**Supplementary Note: Sequential point mutations in a 70-residue minibinder directed at an actinomycete alpha-galactosidase C-terminal beta-sandwich domain**

The target was the alpha-galactosidase C-terminal beta-sandwich domain-containing protein from Actinomycetes, and a single designed minibinder served as the first lead. All structures and binding outcomes given here were computed, not measured.

Target sequence: MDPSAGWALIHYDPDSAQPGTVQTKYYLLAQFTRHIRPGMRILDTGSDHAVAAYDPAARRLVLVAVNPGAAQTLTFDLSRFGQVTGGAGGLVPRWSTHTSGTGDLYTARRDTALDGKRLSVPFAEKSVQTFQIDGVVE

Starting binder sequence: MSLTKLHKMMAKILKALDKYVEEKGYENVDAILYEYLDEDGEEMYRVILEFDKGDYKTFYFNEEGDLIDV

1. The first mutant carried M10L. M10 sat on helix 1 of the binder, where its side chain lay against L29 and F32 of the target. With M10L in place, binding to the target was predicted to be far weaker than for the current lead, which was therefore retained. The model no longer settled on a reliable placement of the binder, so there were no new contacts to compare. Leucine is also apolar and similar in size to methionine, so a loss of hydrophobic character cannot account for so large a drop. The contacts leave this result unexplained.

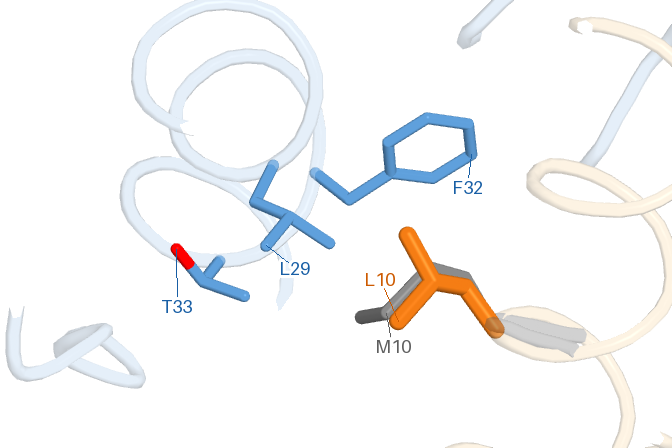
Close-up of M10L, with the old side chain in gray, the new one in orange and target residues L29, F32 and T33 in blue. Each close-up shows one of several predicted models, with close polar atoms joined by dashes; a bond that most other predictions lack is treated as absent in the text.

2. The next mutant carried A31L. A31 was on strand 1 of the binder, and its small side chain rested against W7 and P38 of the target. Assessed with A31L, the binder was predicted to underperform the current lead, and the mutation was not kept. L31 still touched P38 but no longer met W7, and the neighboring binder residue I32 lost its contact with L9 of the target. A plausible reading is that the larger leucine was harder to accommodate beside the bulky W7 than alanine had been.

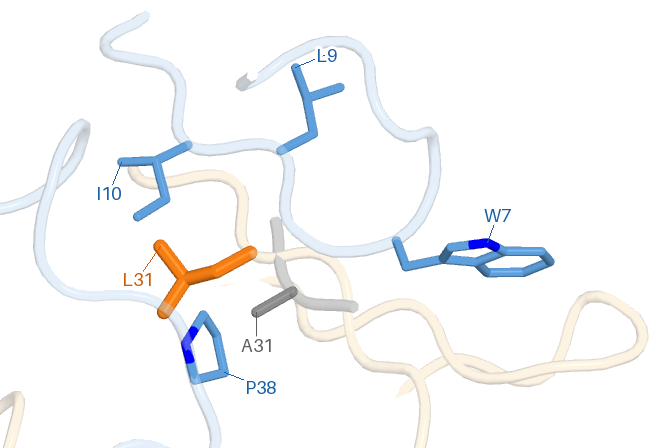
Close-up of A31L, with target residues W7, L9, I10 and P38 drawn.

3. The mutation I32E was then examined. I32, on strand 1 of the binder, made a single side-chain contact, with L9 of the target. When I32E was put into the binder, predicted affinity for the target rose, and this mutant became the current lead. E32 only grazed L9, while the adjacent binder residue L33 gained a backbone-to-backbone hydrogen bond with H11 of the target. The isoleucine had made just one apolar contact, so replacing it with a charged residue probably cost little, and the added strand pairing may have contributed to the gain.

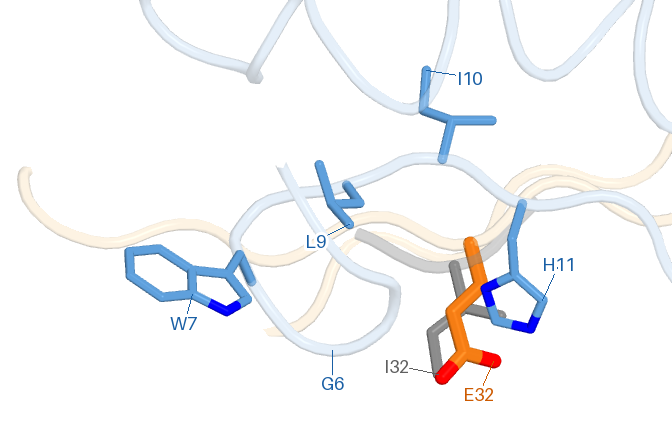
Close-up of I32E, with target residues G6, W7, L9, I10 and H11 drawn.

4. L14A was introduced on helix 1. In the current lead, L14 of the binder lay against F32, I36 and I42 of the target, all three of them hydrophobic. By prediction, L14A seemed unfavorable to binding when placed in the current lead, and it was discarded. A14 kept contact with I42 alone. The likely reason is a loss of apolar bulk: alanine is too short to fill the space that leucine had occupied among these residues.

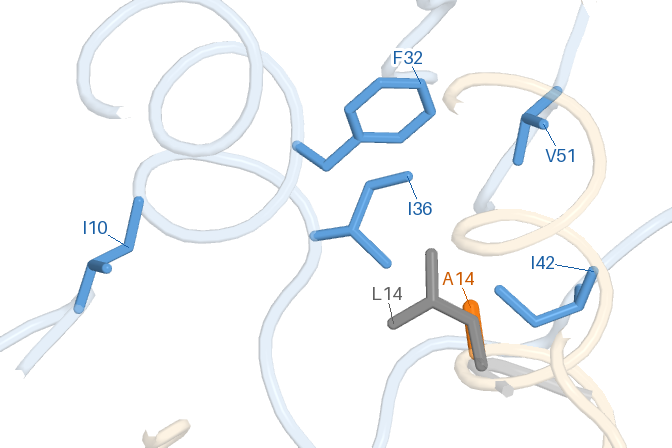
Close-up of L14A, with target residues I10, F32, I36, I42 and V51 drawn.

5. Y34E replaced an aromatic residue on strand 1 with an acidic one. Y34 of the binder had come only marginally close to H11 and D13 of the target. With Y34E in place, binding to the target was predicted to be about the same as for the current lead, which stayed unchanged. E34 lay more firmly against H11, but elsewhere the binder's L14 lost F32, and its L33 lost the backbone-to-backbone hydrogen bond with H11. Because the tyrosine had contributed so little contact, its removal was probably of small consequence.

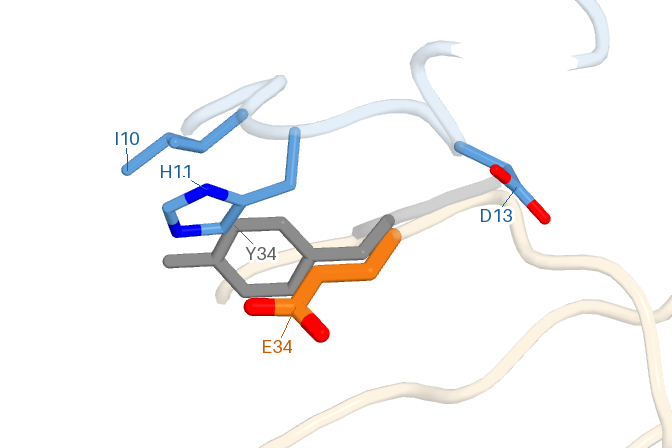
Close-up of Y34E, with target residues I10, H11 and D13 drawn.

6. L33A shortened another strand 1 side chain. L33 of the binder contacted I10 of the target and formed a backbone-to-backbone hydrogen bond with H11. Assessed with L33A, the binder was predicted to underperform the current lead, and the leucine was kept. A33 touched W7 and L9 instead, and its backbone now paired with A8 and I10 rather than H11; L14 of the binder also picked up a contact with W7. New contacts thus did not compensate. The smaller side chain probably anchored the strand less well, in keeping with the change of pairing partners.

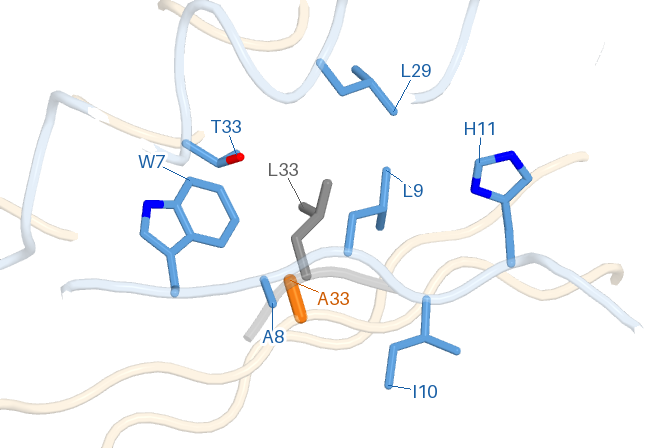
Close-up of L33A, with target residues W7, A8, L9, I10, H11, L29 and T33 drawn.

7. E35V exchanged a charged strand 1 residue for an aliphatic one. E35 of the binder had contacted Y12 and K25 of the target and formed a salt bridge with K25. When E35V was put into the binder, predicted affinity for the target rose, and the mutant became the current lead. V35 kept its contact with Y12, lost K25, and formed backbone-to-backbone hydrogen bonds with H11 and D13. Elsewhere on the binder, A31 gained a backbone pairing with A8, and L17 and L33 each reached W7, whereas L6 lost L29. More extensive strand pairing probably outweighed the lost salt bridge.

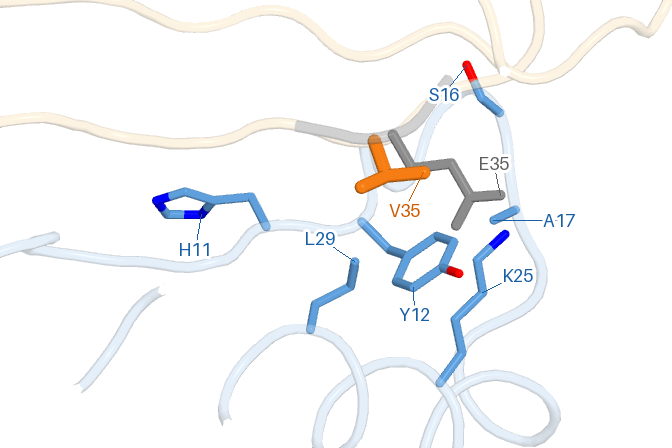
Close-up of E35V, with target residues H11, Y12, S16, A17, K25 and L29 drawn.

8. L37K placed a positive charge near the end of strand 1. L37 of the binder lay against S16 of the target, and its backbone also formed a hydrogen bond to that residue. By prediction, L37K seemed inconsequential for binding when placed in the current lead, so it was not carried forward. K37 still touched S16, but the backbone hydrogen bond was gone, as was a salt bridge between K15 of the binder and D44 of the target. S16 is small and polar, so it probably had no strong preference for an apolar partner.

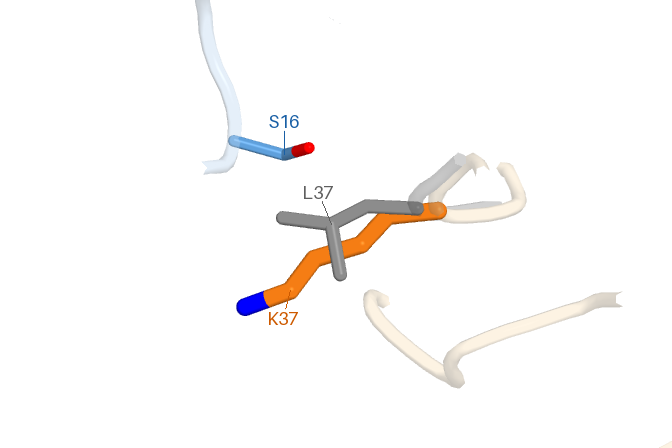
Close-up of L37K, with target residue S16 drawn.

9. K15N altered the helix 1 residue involved in that salt bridge. In the current lead, K15 of the binder contacted I42 of the target and paired with the acidic D44. With K15N in place, binding to the target was predicted to be about the same as for the current lead, which was left as it was. N15 retained the contact with I42 but, being uncharged, could not form the salt bridge. The backbone hydrogen bond from L37 of the binder to S16 was also lost. The ion pair with D44 therefore appeared to add little to the predicted binding.

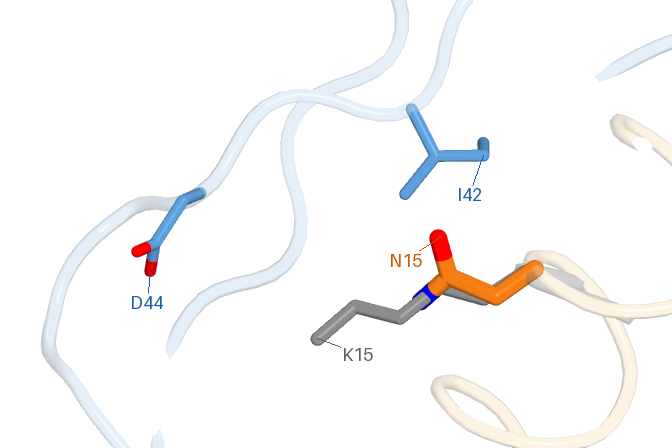
Close-up of K15N, with target residues I42 and D44 drawn.

10. D18E lengthened an acidic side chain on helix 1 without changing its charge. D18 of the binder contacted I42 of the target, and its side chain formed a hydrogen bond to the backbone of I42. Assessed with D18E, the binder was predicted to outperform the current lead, and it took over that role. E18 preserved the hydrogen bond and the contact with I42 while also reaching G39 and R41. L17 of the binder gained P38, and K15 lost its salt bridge with D44. The probable advantage was reach, since the longer side chain covered more of this loop.

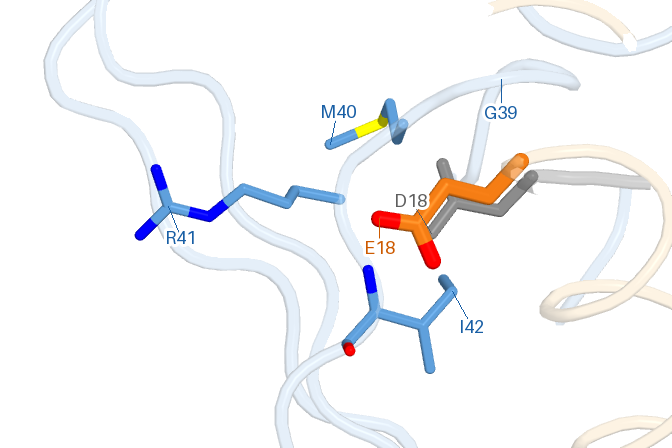
Close-up of D18E, with target residues G39, M40, R41 and I42 drawn.

11. Y34L returned to position 34, this time with an aliphatic residue. Y34 of the binder now lay against H11 of the target. When Y34L was put into the binder, predicted affinity for the target held, and the tyrosine was retained. L34 kept H11 and added Y12, while V29, in a binder loop, lost its contact with P38. Glutamate had also been neutral here, so the position seemed to need neither an aromatic ring nor a particular polarity.

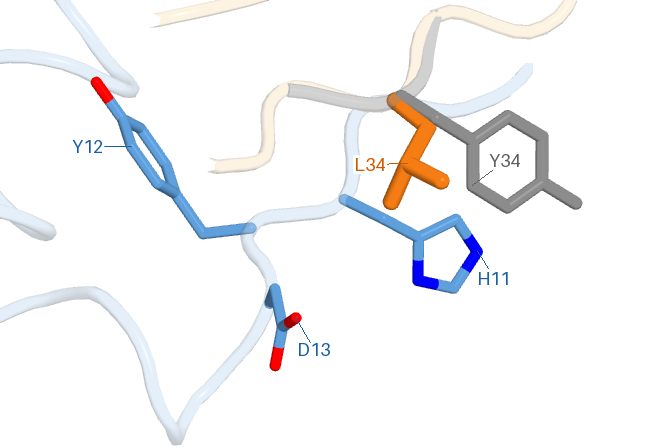
Close-up of Y34L, with target residues H11, Y12 and D13 drawn.

12. L6K put a charged residue on the target-facing side of helix 1. L6 of the binder contacted L28 and F32 of the target, both apolar. By prediction, L6K seemed inconsequential for binding when placed in the current lead, and it was not adopted. K6 still touched L28 but no longer F32. Nearby, L3 of the binder lost S127 and V128, and the side chain of H7 lost a hydrogen bond to the backbone of A50. Lysine has a long aliphatic stretch that may have preserved the contact with L28, but the contacts do not explain why the other losses carried no visible penalty.

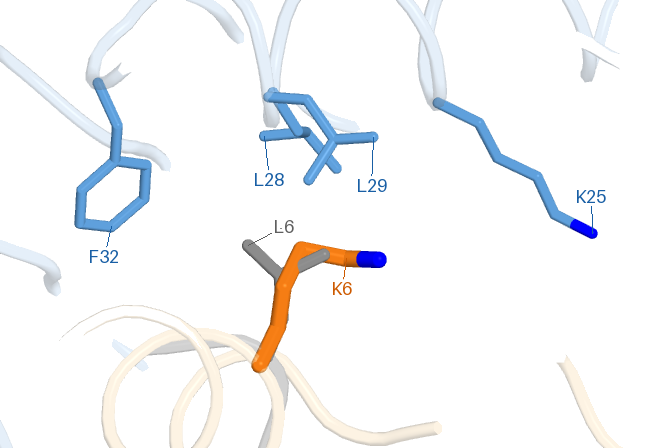
Close-up of L6K, with target residues K25, L28, L29 and F32 drawn.

13. E32D shortened the acidic residue introduced earlier on strand 1. E32 of the binder lay against L9 of the target. With E32D in place, binding to the target was predicted to be about the same as for the current lead, and the glutamate stayed. D32 came only loosely near W7, A8, L9 and H11. The binder also lost the contact between V29 and P38 and the backbone hydrogen bond from L37 to S16. The two side chains carry the same charge, which probably explains why they were interchangeable.

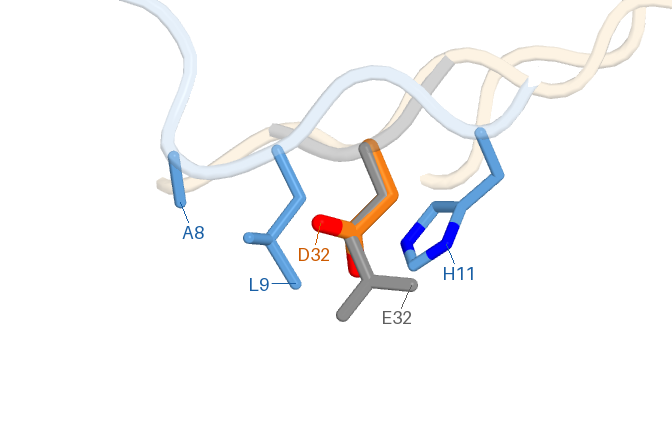
Close-up of E32D, with target residues A8, L9 and H11 drawn.

14. L33M tested a different apolar side chain at position 33. L33 of the binder contacted W7 and I10 of the target and formed backbone-to-backbone hydrogen bonds with L9 and H11. Assessed with L33M, the binder was predicted to perform like the current lead, which was not replaced. M33 kept both backbone pairings but had no steady side-chain contact with W7 or I10. Two more distant contacts, V29 with P38 and the L37 backbone with S16, also disappeared. Intact strand pairing may have been enough to hold the prediction level; with alanine, by contrast, the pairing partners had changed.

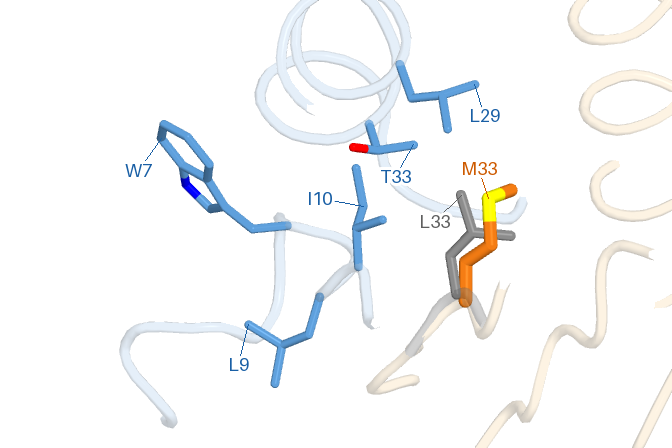
Close-up of L33M, with target residues W7, L9, I10, L29 and T33 drawn.

15. Y36W enlarged an aromatic residue on strand 1. Y36 of the binder approached D13 and S16 of the target only loosely. When Y36W was put into the binder, predicted affinity for the target held, and the mutation was set aside. W36 remained near D13 but not S16, and the backbone hydrogen bond from L37 of the binder to S16 was lost. The larger ring gained no firm contact, which probably explains the absence of any benefit.

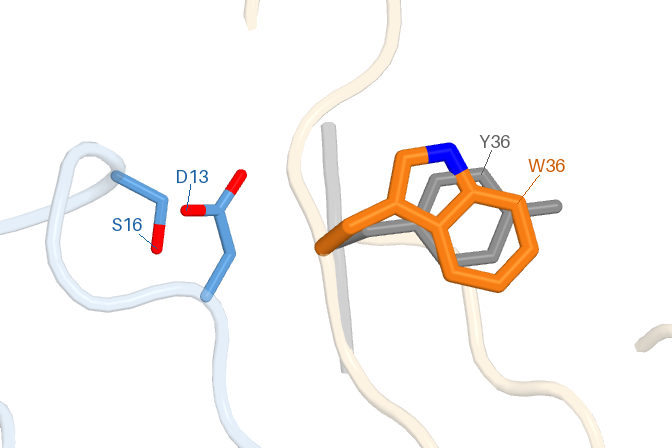
Close-up of Y36W, with target residues D13 and S16 drawn.

16. V47I added a little aliphatic bulk on strand 2. V47 of the binder lay against W7 of the target. By prediction, V47I seemed inconsequential for binding when placed in the current lead, and valine was retained. I47 had no lasting contact with the target. The contact between V47 and W7 was therefore probably a minor one, as its loss left the prediction unchanged.

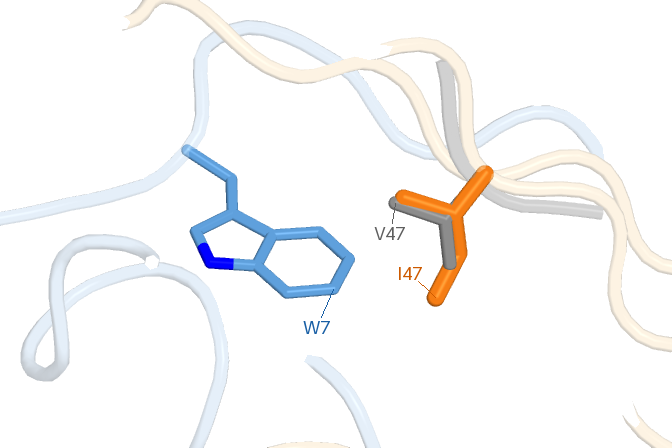
Close-up of V47I, with target residue W7 drawn.

17. E18W replaced the glutamate introduced on helix 1 with a large aromatic residue. E18 of the binder contacted G39, R41 and I42 of the target, and its side chain formed a hydrogen bond to the backbone of I42. With E18W in place, binding to the target was predicted to be about the same as for the current lead, so E18 was kept. W18 touched G39, M40, R41 and I42 but lost the hydrogen bond. Elsewhere on the binder, H7 lost V64, L33 lost I10, and the L37 backbone lost S16. The broad contact surface of tryptophan may have offset the missing hydrogen bond.

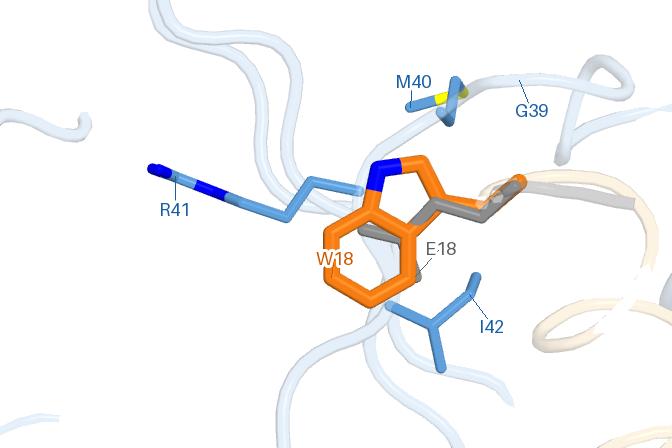
Close-up of E18W, with target residues G39, M40, R41 and I42 drawn.

18. H7I changed a helix 1 residue that was deeply engaged with the target. H7 of the binder contacted F32, H49, A50, V51, V64, A65 and V66, and its side chain formed hydrogen bonds to the backbones of A50, V51 and V64. Assessed with H7I, the binder was predicted to outperform the current lead, and the mutation was carried forward. I7 kept all of these contacts except V64 but gave up the hydrogen bonds. M10 also lost L29, and V29 lost P38. Most of the surrounding target residues are apolar, so an aliphatic side chain probably suited this site better than a polar one.

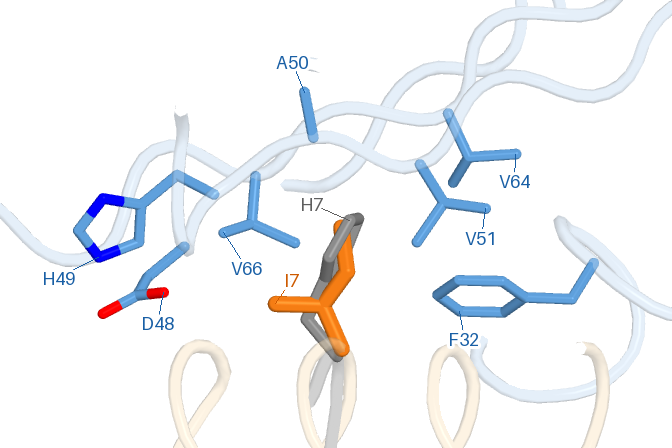
Close-up of H7I, with target residues F32, D48, H49, A50, V51, V64 and V66 drawn.

The best design overall was this last mutant, which combined I32E, E35V, D18E and H7I. Its binding was predicted to be far stronger than that of the starting design.

Final binder sequence: MSLTKLIKMMAKILKALEKYVEEKGYENVDAELYVYLDEDGEEMYRVILEFDKGDYKTFYFNEEGDLIDV

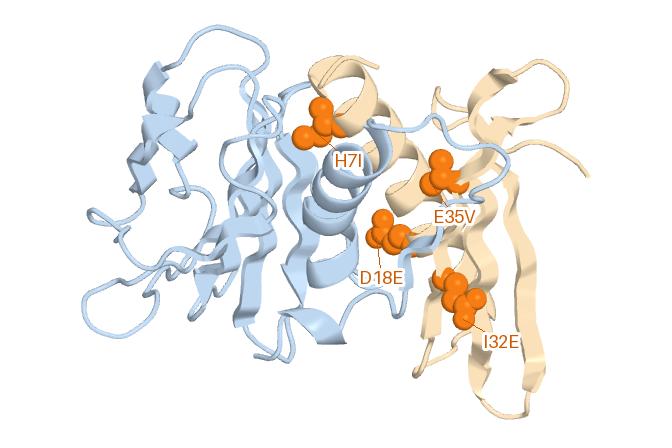
The whole final complex, with the target in pale blue, the binder in pale orange and the side chains that differ from the starting design shown as orange spheres.

Taken together, the predictions favor a binder that sets an apolar helix face against this target and pairs a strand with its W7–D13 segment. On the helix, position 7 faces F32, A50, V51, A65 and V66, and isoleucine was favored there over histidine despite the loss of hydrogen bonds. Position 14 needs apolar bulk near I36 and I42; alanine was too small. Position 10 is best left as methionine, since even leucine was strongly disfavored, for reasons the contacts do not show. Position 18 favors a side chain long enough to cover G39, R41 and I42: glutamate improved on aspartate, and tryptophan matched glutamate.

On the strand, position 31 should stay small beside W7 and P38. Position 33 favors leucine or methionine, both of which kept the backbone pairing with L9 and H11, over alanine, which did not. Valine was favored over glutamate at position 35, where the backbone pairs with H11 and D13. At position 32, near L9, an acidic residue was favored over isoleucine, and glutamate and aspartate were equivalent.

Positions 6, 15, 34, 36, 37 and 47 tolerated the changes tried, so they offer room for adjustment but showed no route to stronger predicted binding. The contacts of T4 with H49, K8 with D48, and E43 and Y45 with K25 persisted in the final model but were never tested by mutation, so their importance remains open. What the predictions advise against is trimming apolar side chains at positions 14 and 33, adding bulk at position 31, and giving up strand pairing to preserve a single salt bridge.